# Nanobody substitutions at an interface with DsrE

The target was the bacterial sulfur reduction protein DsrE: MEYPEFLLTLTAHERDSNNVTIAFTMGMKGAQKGYKTELILLSDGVHLAKKGYAETIDIGAPFKPMAELLPAFLEAGGTLKVCGNCMEHNGVKEEDLVEEAEIVSADYVVDAVMNSKRSLQLN

The starting nanobody (VHH) was: EVQLVESGGGVVQPGGSLRLSCAASGFTFRRWNMYWYRQAAGIERELIAAIDTKGRILYVDSVKGRFTISRDNSENTMYLQMNSLRAEDTGLYYCARARRYDGRLQLDEKYIQSWGQGTLVTVSS

Folding the sequences together gives this model.
Amino acid sequence: MEYPEFLLTLTAHERDSNNVTIAFTMGMKGAQKGYKTELILLSDGVHLAKKGYAETIDIGAPFKPMAELLPAFLEAGGTLKVCGNCMEHNGVKEEDLVEEAEIVSADYVVDAVMNSKRSLQLN
Amino acid sequence: EVQLVESGGGVVQPGGSLRLSCAASGFTFRRWNMYWYRQAAGIERELIAAIDTKGRILYVDSVKGRFTISRDNSENTMYLQMNSLRAEDTGLYYCARARRYDGRLQLDEKYIQSWGQGTLVTVSS
């Protein structure tokens, strides 16, 4: 199983729109620089993978809105993953997710952290 | 709208061959795990073959060596080549899709997100 070079984890959603924006900005930049880049949504962050949800986040200039950052991250080759147990706990169903999202177990998250070259964890 | 449209079913003699196709639209085909299920009359629908986004393949024992699953991401189409057909292969064949989970194929039907309408395969003398 291949693991990312640059791993981001994010537990925040609307409660800290700055950290959401920073995570996706850094994820986009990492992917654009050619690093194998993955962003895992944990805890409340799983809501960001719902269709239409992340696009409502815009912290204003000089930062890009999430409506631009999420597509740019994916277009640059970034991979979006969502914790399955966290989805269940938060009432997020697979049918609610953007199609690009993959679902992961706690075991995968631990392996990704332990096998990535570097990680950036935002809360 | 997500659509999975199976074709290629028909009537064939034992020992014969058929090739099924599943044409996909309304989603990014290359990002999804793809599955063939079949359902004989009076029996629960069963998984027979699956192919993940990287081309990794699983077959159930009853079709291994006789059936070949493949996908063409440029044509948004999955295929099932069925050789050495037997009477017990008779049934309605469904195309299905599911998300990736831990980078592997999920075998439980509860993970299937979308189903085709099915194509009928009848193996009779």

The site comprised the target's helical E94, a loop from L97 to A101, a strand from E102 to V104, and S105, along with M1 and Y108. In the binder's CDR1, T28, R31 and W32 met target E99 and E100. In CDR3, R99 hydrogen-bonded to the target's backbone in and near the loop, R100, Y101 and D102 lay along the strand, and Q113 reached target E94. Residues are numbered sequentially along each chain, without an antibody numbering scheme.

All structures were computed, and every verdict on binding came from a predicted score for the interface, not from measurement. Each mutant was made from and compared with the working design, meaning the best sequence up to that point.

1. Y101→H in CDR3 was predicted to weaken binding and was not kept. The tyrosine had rested against target I103, whereas the mutant could not be placed reliably on the target. The smaller, more polar histidine may have covered that hydrophobic side chain less well.

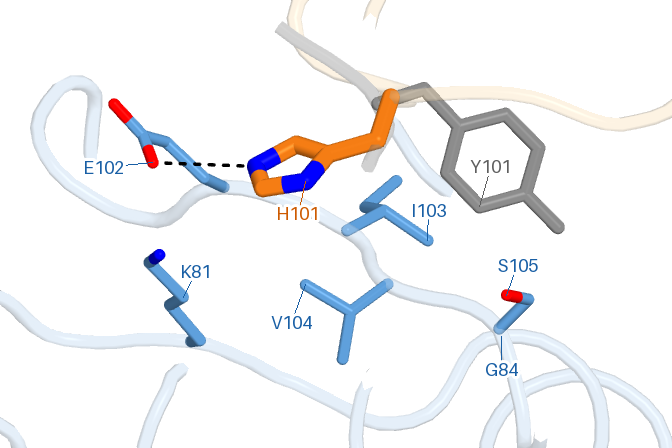
Y101→H, with the old side chain in gray, the new one in orange and target residues, including E102, I103 and V104, in blue. These views use one predicted model apiece and draw its polar contacts as dashes; the description keeps to bonds found in a majority of the models.

2. R99→L with Y101→S was a large predicted loss. Binder R99 had hydrogen-bonded to the backbone of target E94, L97, V98, E99 and A101, and both replaced residues had touched target I103. No dependable complex emerged. Leucine's side chain cannot donate hydrogen bonds and serine offers little nonpolar surface, so either could have been responsible.

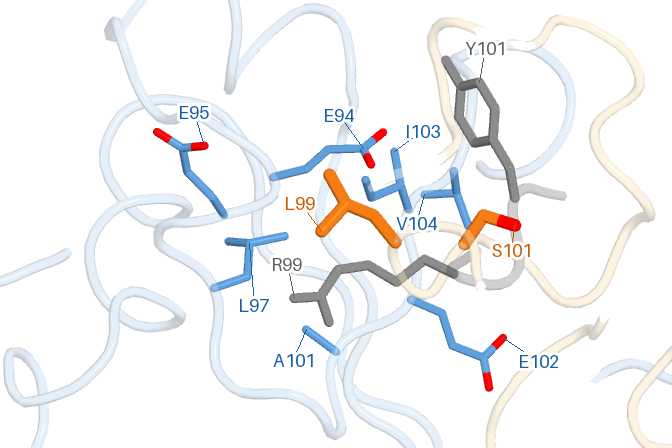
R99→L and Y101→S, laid onto the earlier design's pose near target E94, L97 and I103.

3. R99→K with Q113→Y was predicted to bind far worse. The arginine's backbone bonds and the glutamine's hydrogen bond to target E94 gave way to an uncertain placement. Lysine keeps the charge but lacks arginine's flat array of hydrogen-bond donors, which may have mattered, although the bulky tyrosine could also have contributed.

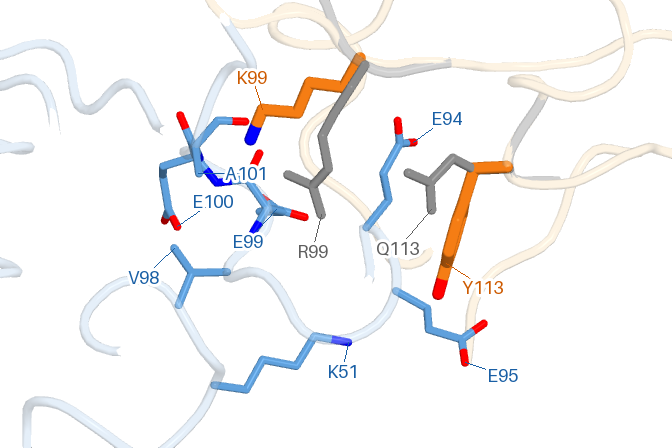
R99→K and Q113→Y, superimposed on the earlier pose beside target E94, V98 and E99.

4. Q113→N was predicted to be advantageous, and this mutant became the working design. Asparagine, shorter by one methylene, preserved the hydrogen bond to target E94, while binder D102 lost its packing against target V104. These contacts did not explain the gain.

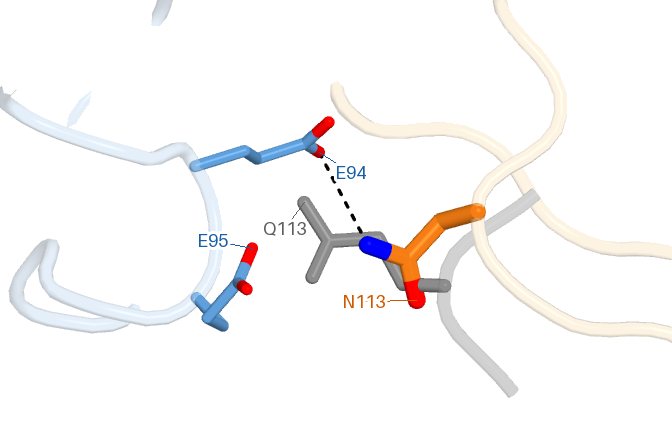
Q113→N beside target E94 and E95.

5. R99→Y was predicted to be severely damaging. In the working design, the arginine had bonded to the backbone of target E94, V98, E99 and A101, formed a salt bridge with E94 and lain against L97 and I103. The mutant had no reliable binding geometry. This substitution isolated position 99, suggesting that a neutral ring could not replace a charged group that donates hydrogen bonds in several directions.

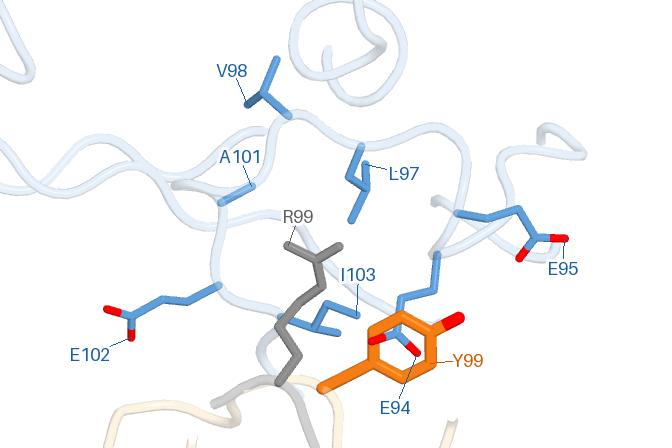
R99→Y, laid onto the earlier pose among target E94, L97, V98 and A101.

6. R31→N with R100→M was predicted to strengthen binding, and both were carried forward. Binder R31 had only grazed target E99 and E100; in a shifted pose, N31 bonded to the backbone of target G77 and touched T79. Binder M100 gave up the salt bridge to target E102 but kept the packing there and the backbone bond to I103, so its charge appeared dispensable. Elsewhere, binder T28 traded target E99 for the backbone of L74, and binder R97 gained a salt bridge to E99. Neither substitution could be credited alone.

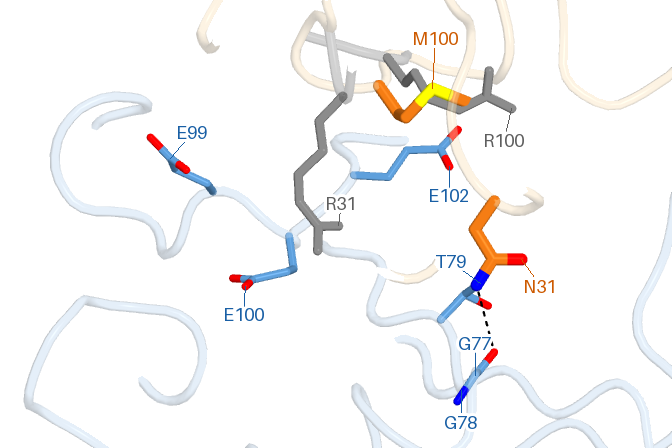
R31→N and R100→M with target G77, T79, E99, E100 and E102.

7. N31→L with R56→T was superior by the score and gave the next working design. The pose shifted again, with L31 lying against target E99 and E100, binder T28 recovering its hydrogen bonds to E99, and binder W32 exchanging packing for a hydrogen bond to E99. Leucine may have suited the nonpolar stems of those glutamates. Position 56 in CDR2 had no persistent target contact before or after, but its contribution was not tested separately.

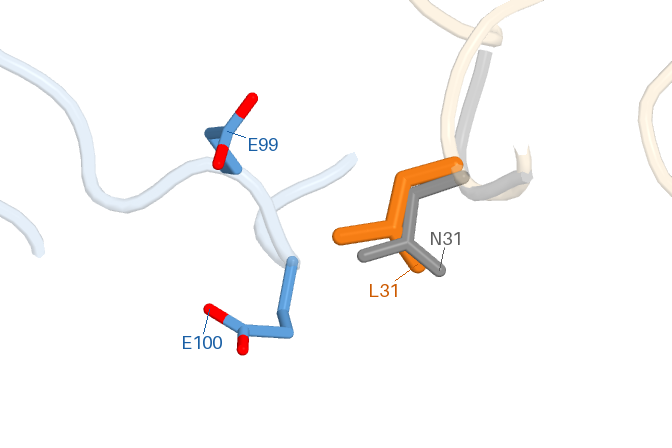
N31→L near target E99 and E100, with the old binder laid onto the new pose.

8. R99→F with Y101→F produced a large predicted loss. Binder R99 had held the target loop, while Y101 by now hydrogen-bonded to target E94 as well as touching I103. The mutant's position was unresolved. Phenylalanine offers packing surface but no polar group, so hydrogen bonds were probably sacrificed at both positions.

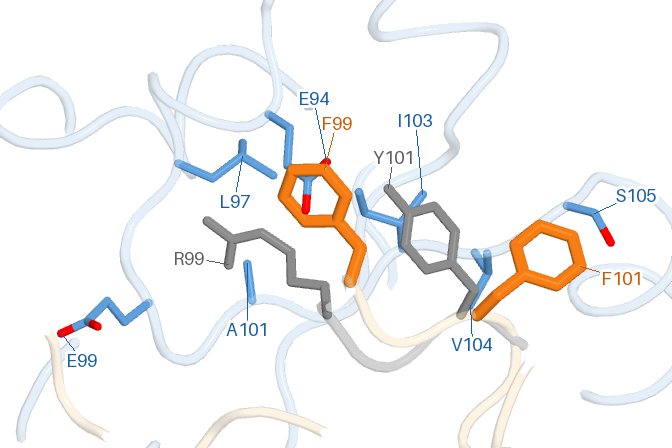
R99→F and Y101→F, overlaid on the earlier pose with target E94, L97 and I103.

9. F27→H with G103→N was far inferior by the score. Binder residue 27 brushed target E99 in either form. Binder G103 had made only glancing contact with target M1 and E102, and N103 added a hydrogen bond to the backbone of target E2. However, binder W32 lost its bond to target E99, and binder R99 its bond to the E94 backbone. Either substitution may have disturbed a binding loop by more than the new contact could repay.

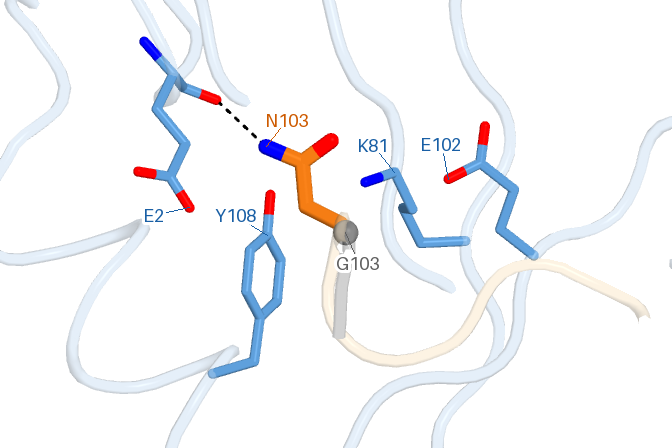
G103→N with target E2, K81, E102 and Y108.

10. I57→T with Y101→R was predicted to weaken binding greatly. Binder I57 in CDR2 had made no lasting contact, whereas Y101 had engaged target E94 and I103. The mutant could not be positioned with confidence. Losing the tyrosine seemed the likelier cause, even though arginine's charge might look suited to this acidic site.

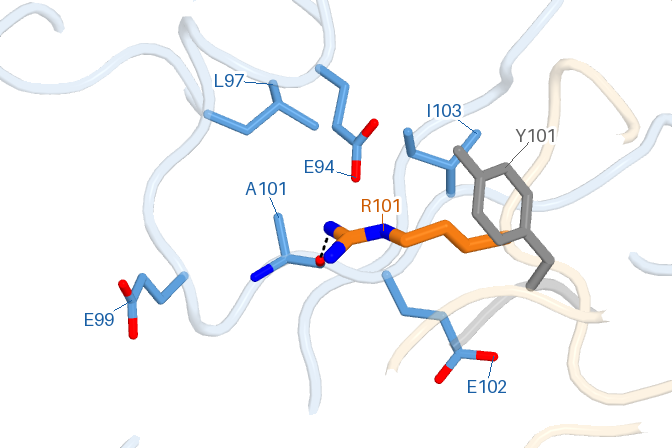
Y101→R near target E94, L97, E102 and I103.

11. D102→I was predicted to bind much worse. The aspartate had made a backbone-to-backbone bond with target I103 and hydrogen-bonded to both the backbone and side chain of target S105. No trustworthy arrangement was found with isoleucine. Its branched hydrocarbon cannot accept hydrogen bonds, which probably left S105 without a suitable partner.

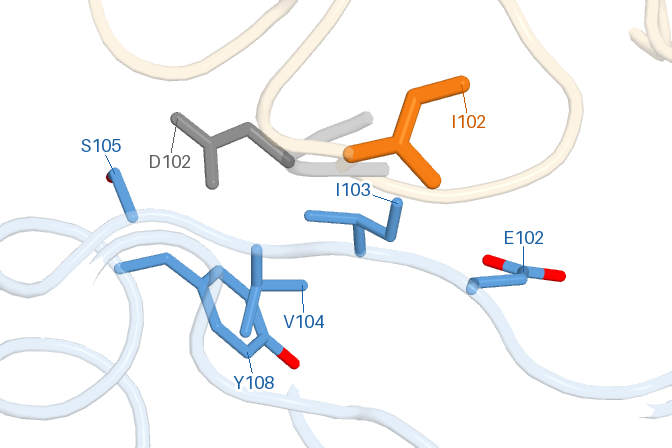
D102→I alongside target I103, V104, S105 and Y108.

12. F27→N was a large predicted loss. The phenylalanine had only skimmed target E99, and asparagine made no consistent contact, but neighbouring binder T28 lost its backbone hydrogen bond to E99. The ring may therefore have supported the shape of CDR1, an indirect role that would also fit the earlier histidine mutant.

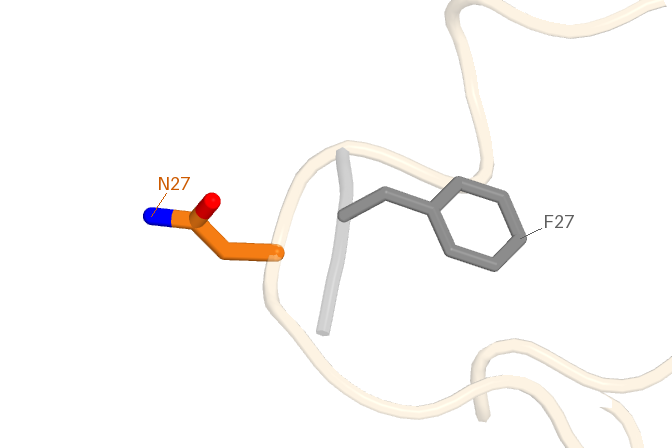
F27→N, with the old binder laid onto the new pose and no target residue close enough to draw.

13. K54→G with Y101→R was predicted to be highly damaging. Binder K54 in CDR2 had no stable partner on the target, while Y101 had contacted target E94 and I103. The mutant's placement was uncertain. A second loss involving R101 strengthened the case for tyrosine, although arginine was never tested alone there.

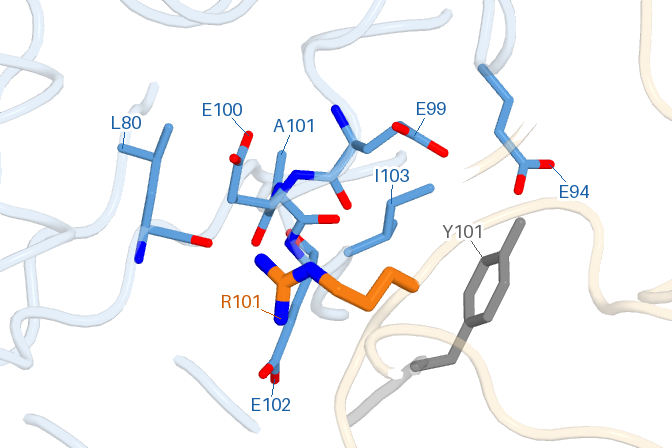
Y101→R, superimposed on the earlier pose near target E94, E102 and I103.

14. L31→A with Y101→F was much inferior by the score. Binder A31 still touched target E99 but no longer reached E100. Binder F101 lay against target I103 and S105 but lacked the hydroxyl that had bonded to E94. Extra packing by binder T28 and D102 did not compensate. The loss could have reflected the shorter side chain, the missing hydroxyl or both.

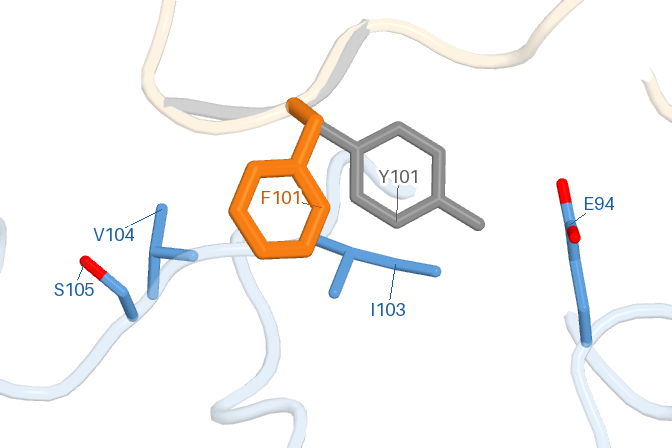
Y101→F with target E94, I103, V104 and S105.

15. W32→Y with R99→H was predicted to weaken binding sharply. Binder W32 had hydrogen-bonded to target E99, beside the backbone held by binder R99, and the mutant yielded no convincing complex. Histidine is short and mostly neutral, so it probably could not reproduce the arginine's network. The effect of Y32 could not be separated.

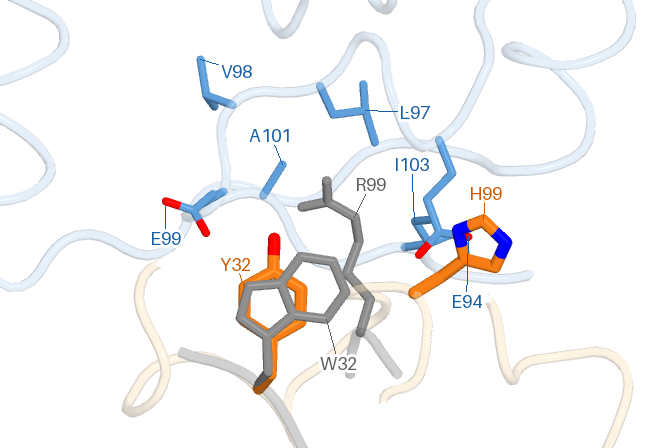
W32→Y and R99→H, laid onto the earlier pose by target E94, V98, E99 and A101.

16. D102→M with G103→M was predicted to bind far worse. Binder D102 had bonded to target I103 and S105, while G103 had sat lightly against target M1 and E102. The new contacts could not be assigned reliably. The methionines removed a carboxylate and added bulk at a flexible glycine, either of which might have unsettled CDR3.

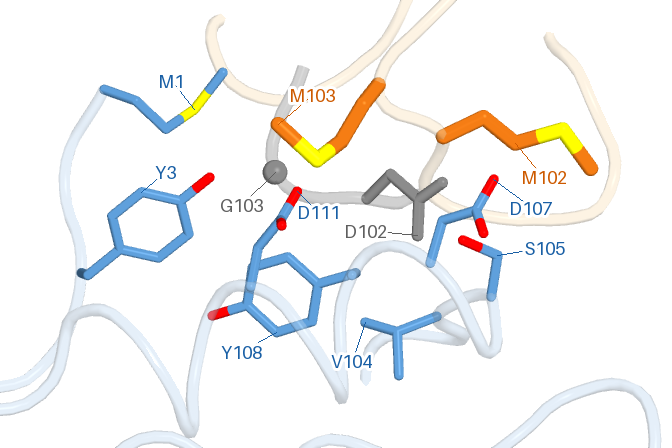
D102→M and G103→M near target M1, V104, S105 and Y108.

17. R99→H with D102→Q brought a heavy predicted loss. The original residues had secured the target loop and target S105, respectively, and no well-defined binding mode remained. Glutamine can form hydrogen bonds but is longer than aspartate and uncharged. Its effect was unclear, since every mutant lacking R99 had fared badly.

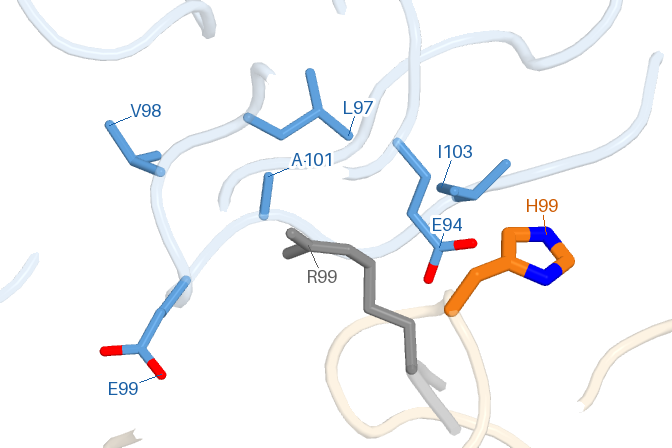
R99→H, overlaid on the earlier pose among target E94, L97, E99 and I103.

18. T28→R was predicted to be tolerated, scoring about the same, and the working design stayed unchanged. Arginine kept the backbone hydrogen bond to target E99 and replaced threonine's side-chain bond with packing against E99 and a salt bridge to target E100. The exchanged interactions may have roughly balanced.

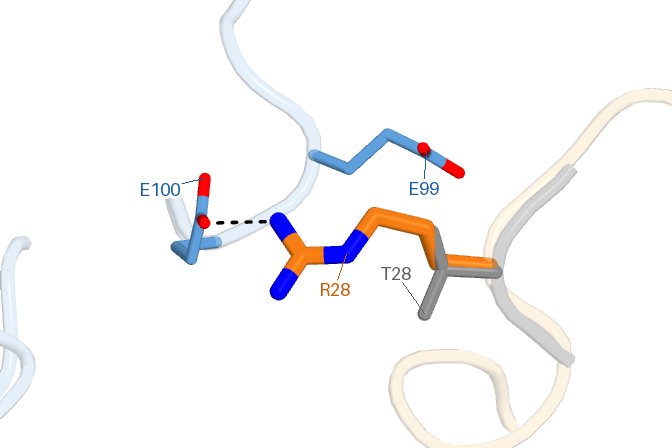
T28→R beside target E99 and E100.

The best design overall was mutant 7: EVQLVESGGGVVQPGGSLRLSCAASGFTFRLWNMYWYRQAAGIERELIAAIDTKGTILYVDSVKGRFTISRDNSENTMYLQMNSLRAEDTGLYYCARARMYDGRLQLDEKYINSWGQGTLVTVSS

It carried R31→L, R56→T, R100→M and Q113→N relative to the start. It was predicted to bind far better than the starting nanobody, and its interface was modelled with confidence.

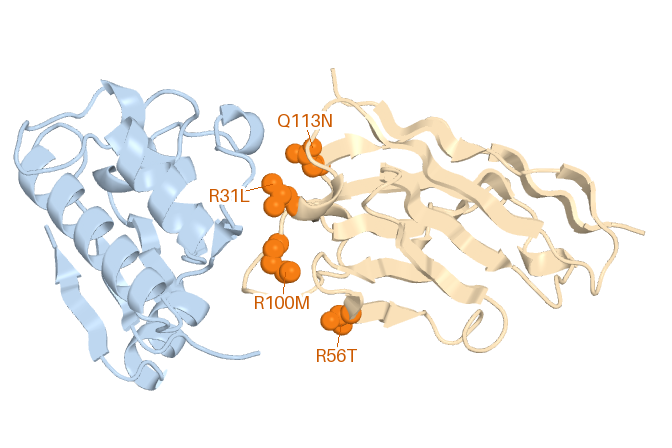
The whole final complex, with the target in pale blue, the binder in pale orange and the side chains that differ from the start as orange spheres.

Against this target, the predictions favored a CDR3 that paired its backbone with target I103 and presented R99, Y101 and D102. Arginine supplied hydrogen-bond donors for the target loop's backbone and a positive charge for target E94. Tyrosine offered a ring to target I103 and a hydroxyl to E94, and aspartate provided a short polar partner for target S105. Methionine served at binder position 100 without a salt bridge, and asparagine was preferred to glutamine at 113, although it was not among the final contacts.

In CDR1, the predictions favored contact with target E99 and E100 through threonine or arginine at 28, leucine at 31 and tryptophan at 32. They argued against replacing binder R99, Y101 or D102, against a polar residue in place of F27 and, less certainly, against enlarging G103. Despite the site's many glutamates, they favored well-placed hydrogen bonds and close packing over simply adding positive charge.